Designing a nanobody against a Tessaracoccus response regulatory domain

The target is a response regulatory domain-containing protein from Tessaracoccus.

Target sequence: MSPTVLVVEDDADVRSLIAFALGLDESWRVLTADSVAAALTVLESDGDVDIVLTDGQLGDGTSETVRAAAAPRPVVLLSAWADGPSANRVPETGYAVRIAKPFDPMTLSAALSSALAARSQHPDGE

Starting nanobody, numbered sequentially rather than by an antibody scheme: QVQLVQSGGGLVQAGGSLRLSCAASVRLSSILLVGWYRQAPGKQRELVADIFRSGNTGYADSGKGRFTISRDNAKNTVYLQMNRLKPEDTAVYYCHAIWLDGGLQEAWGQGTQVTVSS

Predicted starting complex, target first:
């Protein structure tokens, strides 16, 4: 069975590209959310989410809330480089992997697979 | 079928500027993502900057702060403005477009040489 990824991204074009790239050859079952609120709804109602790919900044909050709700699932952060501190900068700790923008959409599946495999090698409390 | 026609390259002294153009044969609103790649002799092709239809942009570290990608929908053209050029920026630059039409589709421009003399 293909693993399930939840893609959290408020830009419709970025979200569509990521979802399409991950869905190629049925490598992933792809769910999408355009906001923190939508992501929380998916996570509460769909027990089959294996991994989350999220933008750091969303229209209604940040990836920190998504990461907290997704635990213990691995969360991959999609982020842009920023000069200096900002009020909305997301810490890099607590994420399985960070993917910088600009990114090659065709490399996402491998990055997510690696993050998911690393989780299986080091299961906490099981 | 989407065609991408590039222009604007050439020879420039270090510290100079160039603007690369990538004109599409279709409306830019039909193209989801345009990226600029470059390939120096003996190197792998690398992504330098991209811009989504929404206007969302990204820049690789090699050109961040010096390069600006933009789009002009009226002219169906995407630009890469390159300032403070260095000899290390010498490469063939390619524009690349991605769109969705029953599947993921892509096209490449023909390439344009940028040469930065010391």
């Amino acid at each position: 069975m293909s693993p399930t990824v939840l893609v959290v991204e408020d830009d419709a074009d970025v979200r569509s590209l990521i979802a399409f790239a991950l869905g190629l050859d049925e490598s992933w079952r792809v769910l999408t959310a355009d906001s923190v609120a939508a992501a929380l709804t998916v996570l509460e109602s769909d027990g089959d989410v294996d991994i989350v790919l999220t933008d750091g900044q969303l229209g209604d909050g940040t990836s920190e809330t998504v990461r907290a709700a997704a635990a213990p699932r691995p969360v991959v952060l999609l982020s842009a480089w920023a000069d200096g501190p900002s009020a909305n900068r997301v810490p890099e700790t607590g994420y399985a992997v960070r993917i910088a923008k600009p990114f090659d959409p065709m490399t996402l599946s491998a990055a997510l697979s690696s993050a998911l495999a690393a989780r299986s090698q080091h299961p906490d409390g099981e | 079928q989407v065609q991408l026609v590039q222009s604007g390259g050439g020879l420039v002294q270090a510290g100079g500027s160039l603007r690369l153009s990538c004109a599409a044969s279709v409306r830019l609103s039909s193209i989801l993502l345009v990226g600029w790649y470059r390939q120096a002799p003996g190197k792998q092709r690398e992504l330098v900057a991209d811009i989504f239809r929404s206007g969302n942009t990204g820049y690789a570290d090699s050109g961040k702060g010096r390069f600006t990608i933009s789009r002009d929908n009226a002219k169906n053209t995407v630009y890469l403005q390159m300032n403070r050029l260095k000899p290390e920026d010498t490469a063939v630059y390619y524009c690349h477009a991605i769109w969705l039409d029953g599947g993921l589709q892509e096209a490449w421009g023909q390439g344009t040489q940028v040469t930065v003399s010391s």

All structures and binding effects described here come from computation, and none has been measured.

The first candidate carries p.Thr57Ile, in the nanobody's CDR2 loop, and outperforms the starting design in silico. Neither threonine nor isoleucine keeps a steady hold on the target here. Elsewhere, the binder's framework residue Lys64 leaves the target's Trp81 and forms a salt bridge with its Asp83. The benefit may be indirect, but the contacts do not explain it. This candidate becomes the running best.

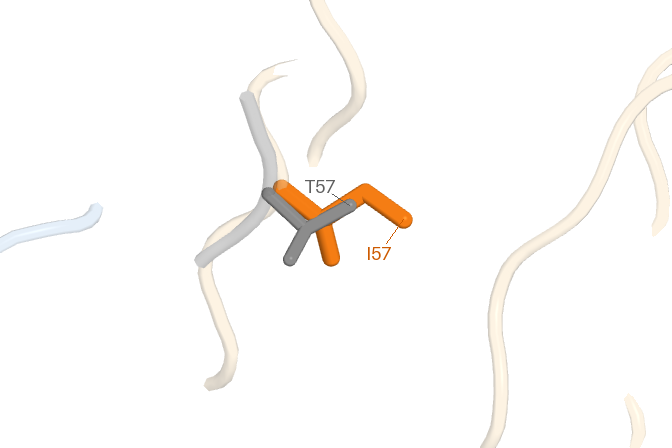
The p.Thr57Ile site, with the old side chain in gray and the new one in orange; target residues, blue in these close-ups, are too distant to appear here. Only one of the repeated predictions is pictured each time, with dashes for its possible hydrogen bonds; the text follows the consensus of the predictions, so the two can differ.

With p.Tyr59Lys, also in CDR2, the nanobody is much less likely to bind, by the model. Tyr59 only grazes the target's Lys101 and Pro102, yet with lysine in its place the complex cannot be modelled reliably. The ring may support the binder's own structure, or a positive charge may be unwelcome near the target's Lys101. Without a trustworthy structure both are guesses, and Tyr59 stays.

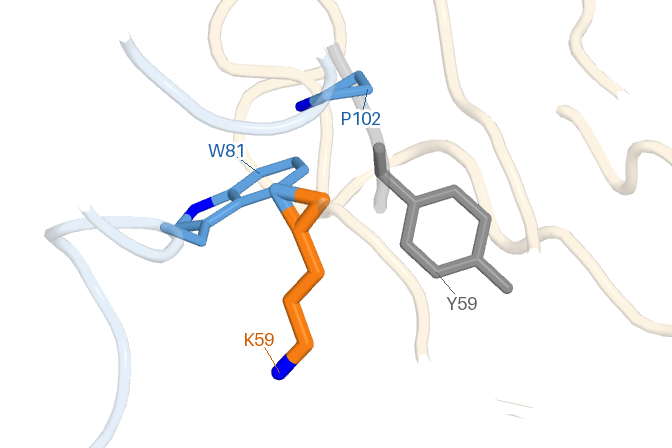
Substitution p.Tyr59Lys, shown with the target's Trp81 and Pro102.

Substitution p.Asn56Trp underperforms the running best in silico. The CDR2 asparagine lightly brushes the target's Asp11 and Val14, while tryptophan lies against Val14, Lys101 and Phe103. The broader contact brings no predicted benefit, perhaps because a large, rigid ring is awkward beside the target's acidic Asp11. The substitution is dropped.

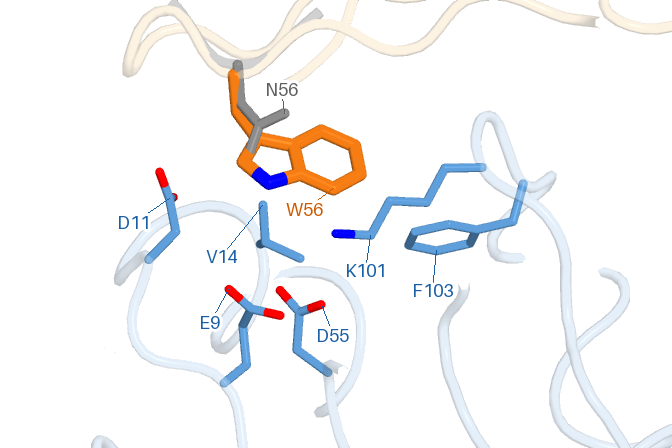
Substitution p.Asn56Trp among target residues including Asp11, Val14, Lys101 and Phe103.

In CDR3, p.Leu100Arg makes binding less likely, by the model. Both side chains rest against the target's helical Phe20. Around them, the binder's Leu104 reaches the target's Leu17 and its Lys64 hydrogen-bonds to the backbone of Trp81, but Leu32 in CDR1 loses touch with the target's Asp13 and Leu17. Leucine is plausibly the better partner for an exposed phenyl ring here, since it covers the ring without bringing along a charge that needs water or a counterion. Leu100 is kept.

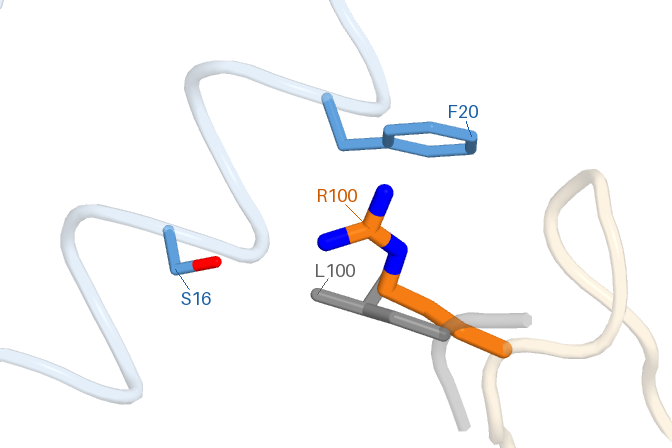
Substitution p.Leu100Arg beside the target's Ser16 and Phe20.

The candidate with p.Ile98Tyr, another CDR3 substitution, outperforms the running best in silico. Isoleucine sits against the target's Leu17 and Pro105. Tyrosine keeps both, extends to Met106 and adds a hydrogen bond to the target's Asp104. It seems well matched to this spot, with a ring for the nonpolar surface and a hydroxyl for the acidic residue at its edge. The salt bridge from the binder's Lys64 to Asp83 disappears, so that pairing appears dispensable. The running best now holds Ile57 and Tyr98.

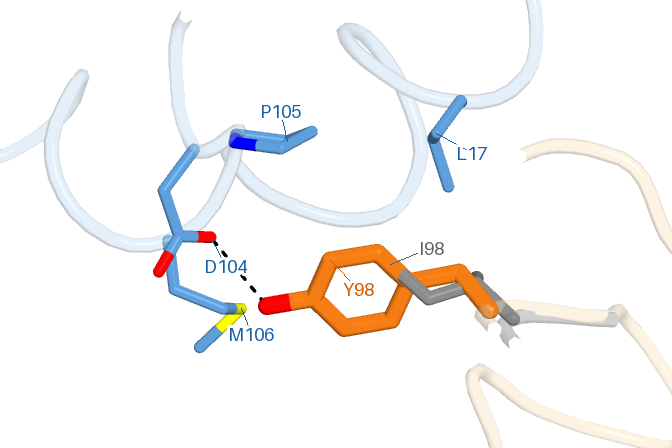
Substitution p.Ile98Tyr with the target's Leu17, Asp104, Pro105 and Met106.

Next, p.Leu104His in CDR3 underperforms by a wide margin in silico. The binder's Leu104 nestles against Leu17 and Ala21 on the target helix, whereas histidine gives these up for Phe20. The binder's Leu100 picks up the target's Ser16, but its Leu33 and Asn56 lose Pro105 and Val14, respectively. A flat, polar ring probably suits this greasy patch poorly, and the disturbance seems to spread to the other loops. The leucine remains.

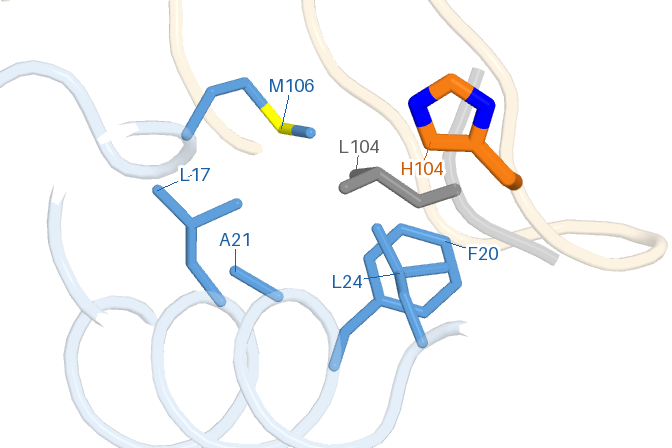
Substitution p.Leu104His near the target's Leu17, Phe20, Ala21, Leu24 and Met106.

By the model, p.Phe52Leu leaves the nanobody less likely to bind. Phe52 in CDR2 spans the target's Asp13, Val14 and Leu17, and leucine retains only Val14. The binder's Tyr98 draws closer to the target's Asp104, but its Leu33 parts from Pro105, its Asp50 parts from Pro102, and its Ser54 loses a hydrogen bond to Asp11. One reading is that the larger ring helps hold the surrounding residues in place, which being hydrophobic is not enough to do. The running best is unchanged.

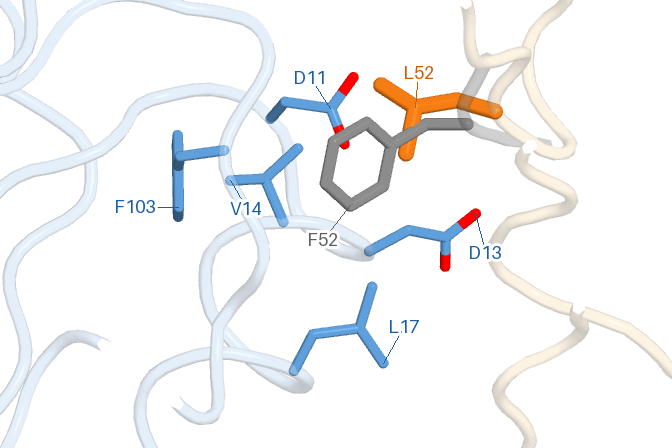
Substitution p.Phe52Leu with the target's Asp11, Asp13, Val14, Leu17 and Phe103.

Substitution p.Asp50Ser, at the start of CDR2, heavily underperforms in silico. Aspartate sits against Pro102 in a target loop, and the shorter serine hardly reaches it. New contacts from the binder's Tyr98 to the target's Asp104, and from its Leu104 to Met106, do not compensate. Aspartate may matter for its reach or for shaping the binder's own surface, though the weakened proline contact hardly explains so large a drop. Asp50 is retained.

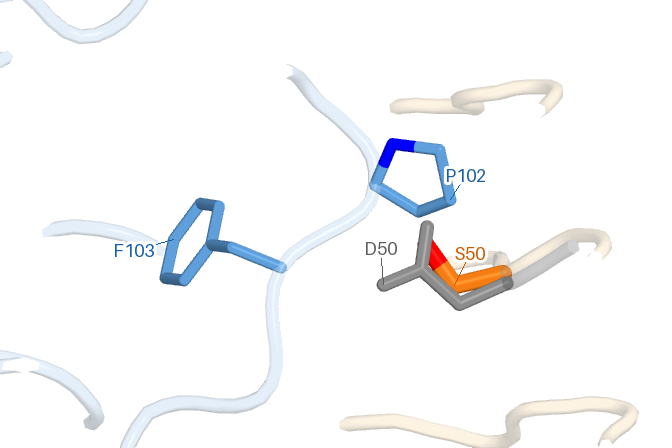
Substitution p.Asp50Ser next to the target's Pro102 and Phe103.

A nanobody carrying p.Arg53Met is far less likely to bind, by the model. Arg53 in CDR2 lies along the target's Asp13 and forms a salt bridge with it. Methionine is also long and flexible but has no charge, and it makes only a glancing contact. The binder's Asn56 also slips off the target's Val14. The likely lesson is that this exposed aspartate calls for a positive partner, so the arginine stays.

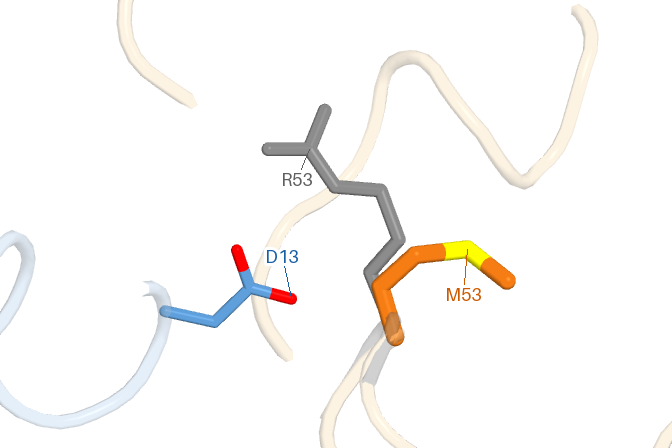
Substitution p.Arg53Met facing the target's Asp13.

Back at binder position 56, p.Asn56Tyr underperforms severely in silico. Asparagine in the running best touches the target's Val14, and tyrosine touches Asp11 as well. As with tryptophan, an aromatic ring adds contact and the prediction worsens. Crowding the acidic loop around Asp11 with a ring, and shielding it from water, could be costly, though the contacts alone do not show why the penalty is so steep. Tyrosine is not carried forward.

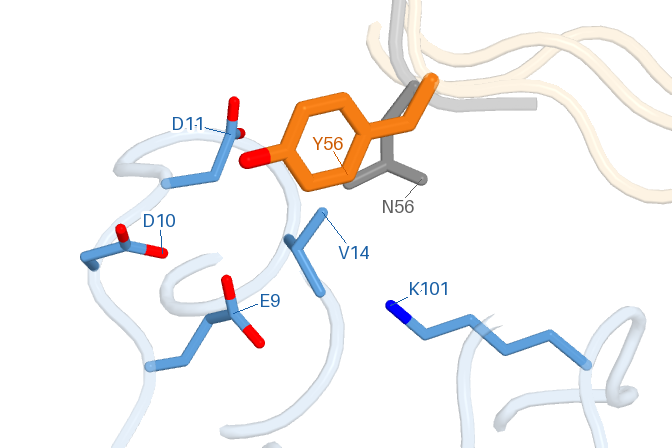
Substitution p.Asn56Tyr with the target's Glu9, Asp10, Asp11, Val14 and Lys101.

With p.Ser54His, the model finds binding less likely. Ser54 in CDR2 fits against the target's Asp13, with a backbone hydrogen bond to that residue and another hydrogen bond to Asp11. Histidine loses these bonds and only skims Asp13, while the binder's Asn56 lets go of Val14. The ring is probably too large for a place where the loop must approach the aspartates closely. Serine is kept.

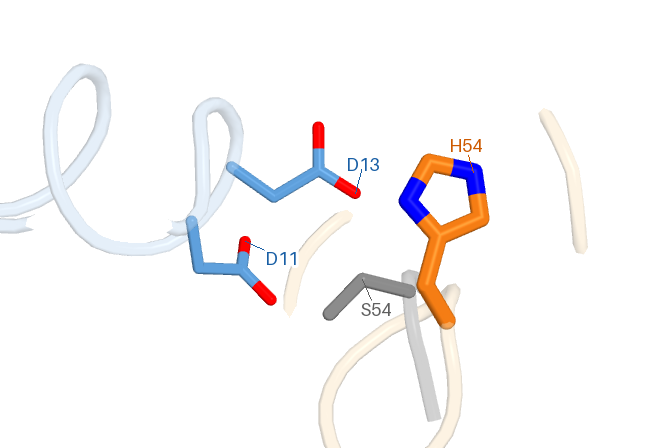
Substitution p.Ser54His beside the target's Asp11 and Asp13.

At the same position, p.Ser54Thr also underperforms in silico. Threonine preserves the hydrogen bond to the target's Asp11 and presses against Asp11 and Asp13, and the binder's Tyr98 gains contact with the target's Asp104. However, the backbone hydrogen bond to Asp13 is gone, as it is with histidine. Even an added methyl group may be enough to disturb the close fit, and the running best again keeps Ser54.

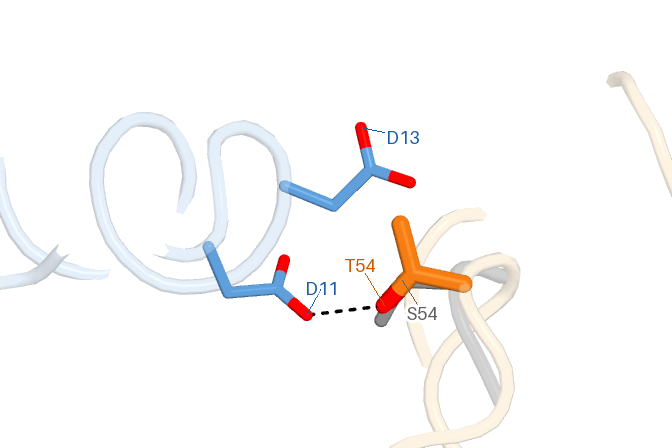
Substitution p.Ser54Thr beside the target's Asp11 and Asp13.

The p.Asn56Arg candidate is about as likely to bind as the running best, by the model. Where asparagine touches just the target's Val14, arginine also lies against Asp11 and forms salt bridges with the target's Glu9, Asp10, Asp11 and Asp55. It comes close to the like-charged Lys101 too, and the binder's Leu33 and Asp50 lose Pro105 and Pro102, respectively. The acidic cluster seems to accept a flexible cation more readily than an aromatic ring, but repulsion, lost contacts and the cost of shedding water may cancel the attraction. Asn56 stays.

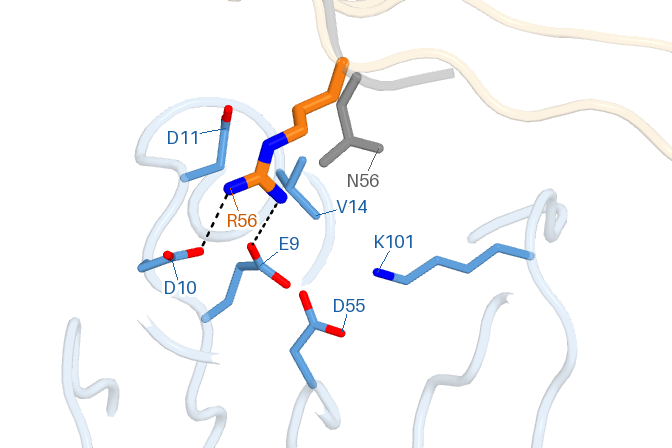
Substitution p.Asn56Arg with the target's Glu9, Asp10, Asp11, Val14, Asp55 and Lys101.

Substitution p.Gly58Ser in CDR2 performs on a par with the running best in silico. Glycine scarcely meets the target's Lys101 and Pro102, and serine settles against both, while the binder's Leu33 loses Pro105. There is apparently room for a small polar side chain here, though filling it with serine brings no net predicted gain. The substitution is not adopted.

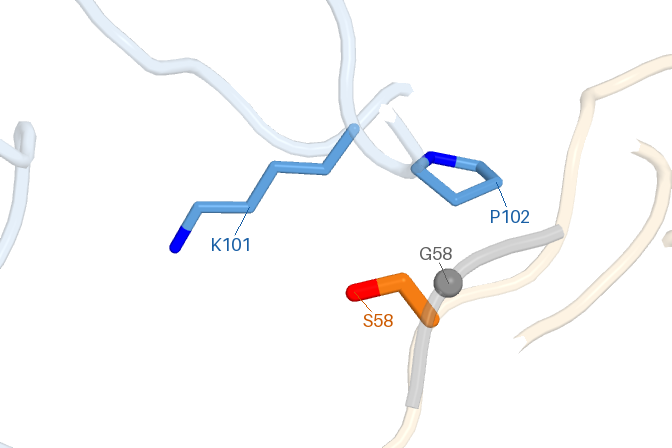
Substitution p.Gly58Ser next to the target's Lys101 and Pro102.

The paired CDR2 substitutions p.Phe52Tyr + p.Gly58Asn make the nanobody more likely to bind, by the model. Tyr52 keeps the target's Val14 but gives up phenylalanine's contacts with Asp13 and Leu17, and Asn58 rests against Lys101 and Pro102, which glycine only grazes. In CDR3, Tyr98 gains contact with the target's Asp104, and Leu104 with Met106. Leucine at position 52 also touches only Val14, but unlike that candidate this one preserves the binder's Ser54 bond to Asp11 and Asp50 contact with Pro102, which fits a supporting role for the ring. Neither substitution is tested alone, so the credit cannot be divided. Both join the running best.

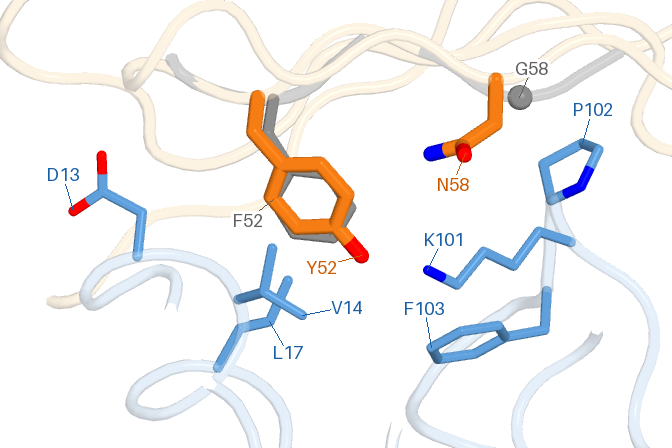
Substitutions p.Phe52Tyr + p.Gly58Asn with the target's Asp13, Val14, Leu17, Lys101, Pro102 and Phe103.

Combining p.Tyr52His + p.Ser54Gly gives a candidate that greatly underperforms in silico. Histidine still meets the target's Val14, but glycine loses serine's hydrogen bonds to Asp11 and Asp13 and is left only faintly touching Asp13. The binder's framework Tyr37 gains a hydrogen bond to the target's Asp104, while its Leu104 loses Met106. The lost bonds echo the other Ser54 variants, but the smaller, more polar ring at position 52 could also contribute. Neither substitution is kept.

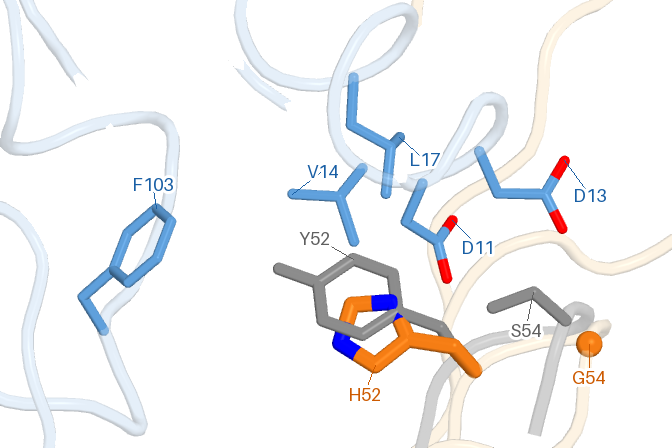
Substitutions p.Tyr52His + p.Ser54Gly with the target's Asp11, Asp13, Val14, Leu17 and Phe103.

The best design overall carries p.Phe52Tyr + p.Thr57Ile + p.Gly58Asn + p.Ile98Tyr. It far outperforms the starting nanobody in silico, and its interface is predicted with confidence.

Final sequence: QVQLVQSGGGLVQAGGSLRLSCAASVRLSSILLVGWYRQAPGKQRELVADIYRSGNINYADSGKGRFTISRDNAKNTVYLQMNRLKPEDTAVYYCHAYWLDGGLQEAWGQGTQVTVSS

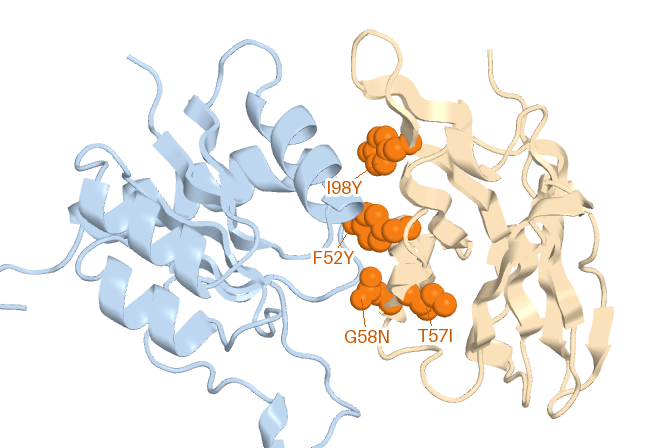
The whole final complex, with the target in pale blue, the binder in pale orange and the side chains that differ from the start as orange spheres.

The predictions favor a binder that covers the nonpolar face of the target helix with hydrophobic side chains. Leu32 and Leu33 of the binder meet the target's Leu17, Leu100 meets Phe20, and Leu104 meets Leu17, Ala21 and Met106. Binder position 98 does well with tyrosine, which links Leu17 to Pro105 and Met106 while hydrogen-bonding to the target's Asp104.

At the acidic end of that helix, the model prefers precise polar partners: a positive Arg53 for the target's Asp13, and a small Ser54 bonding to Asp11 and Asp13, with a phenylalanine or tyrosine ring at binder position 52 over Val14. The target loop from Lys101 to Phe103 is met by the binder's Leu47, Asp50, Asn58 and Ala60. Asn58 is favored as a pair with Tyr52, and Ile57 and Tyr59 are worth keeping despite little or no direct contact.

The predictions argue against replacing binder leucines 100 and 104 with charged or polar residues, removing the charge at 53, resizing Ser54, shortening Asp50, putting lysine at 59 or placing an aromatic ring at 56. On this target, extra contacts alone, even salt bridges, do not ensure better predicted binding.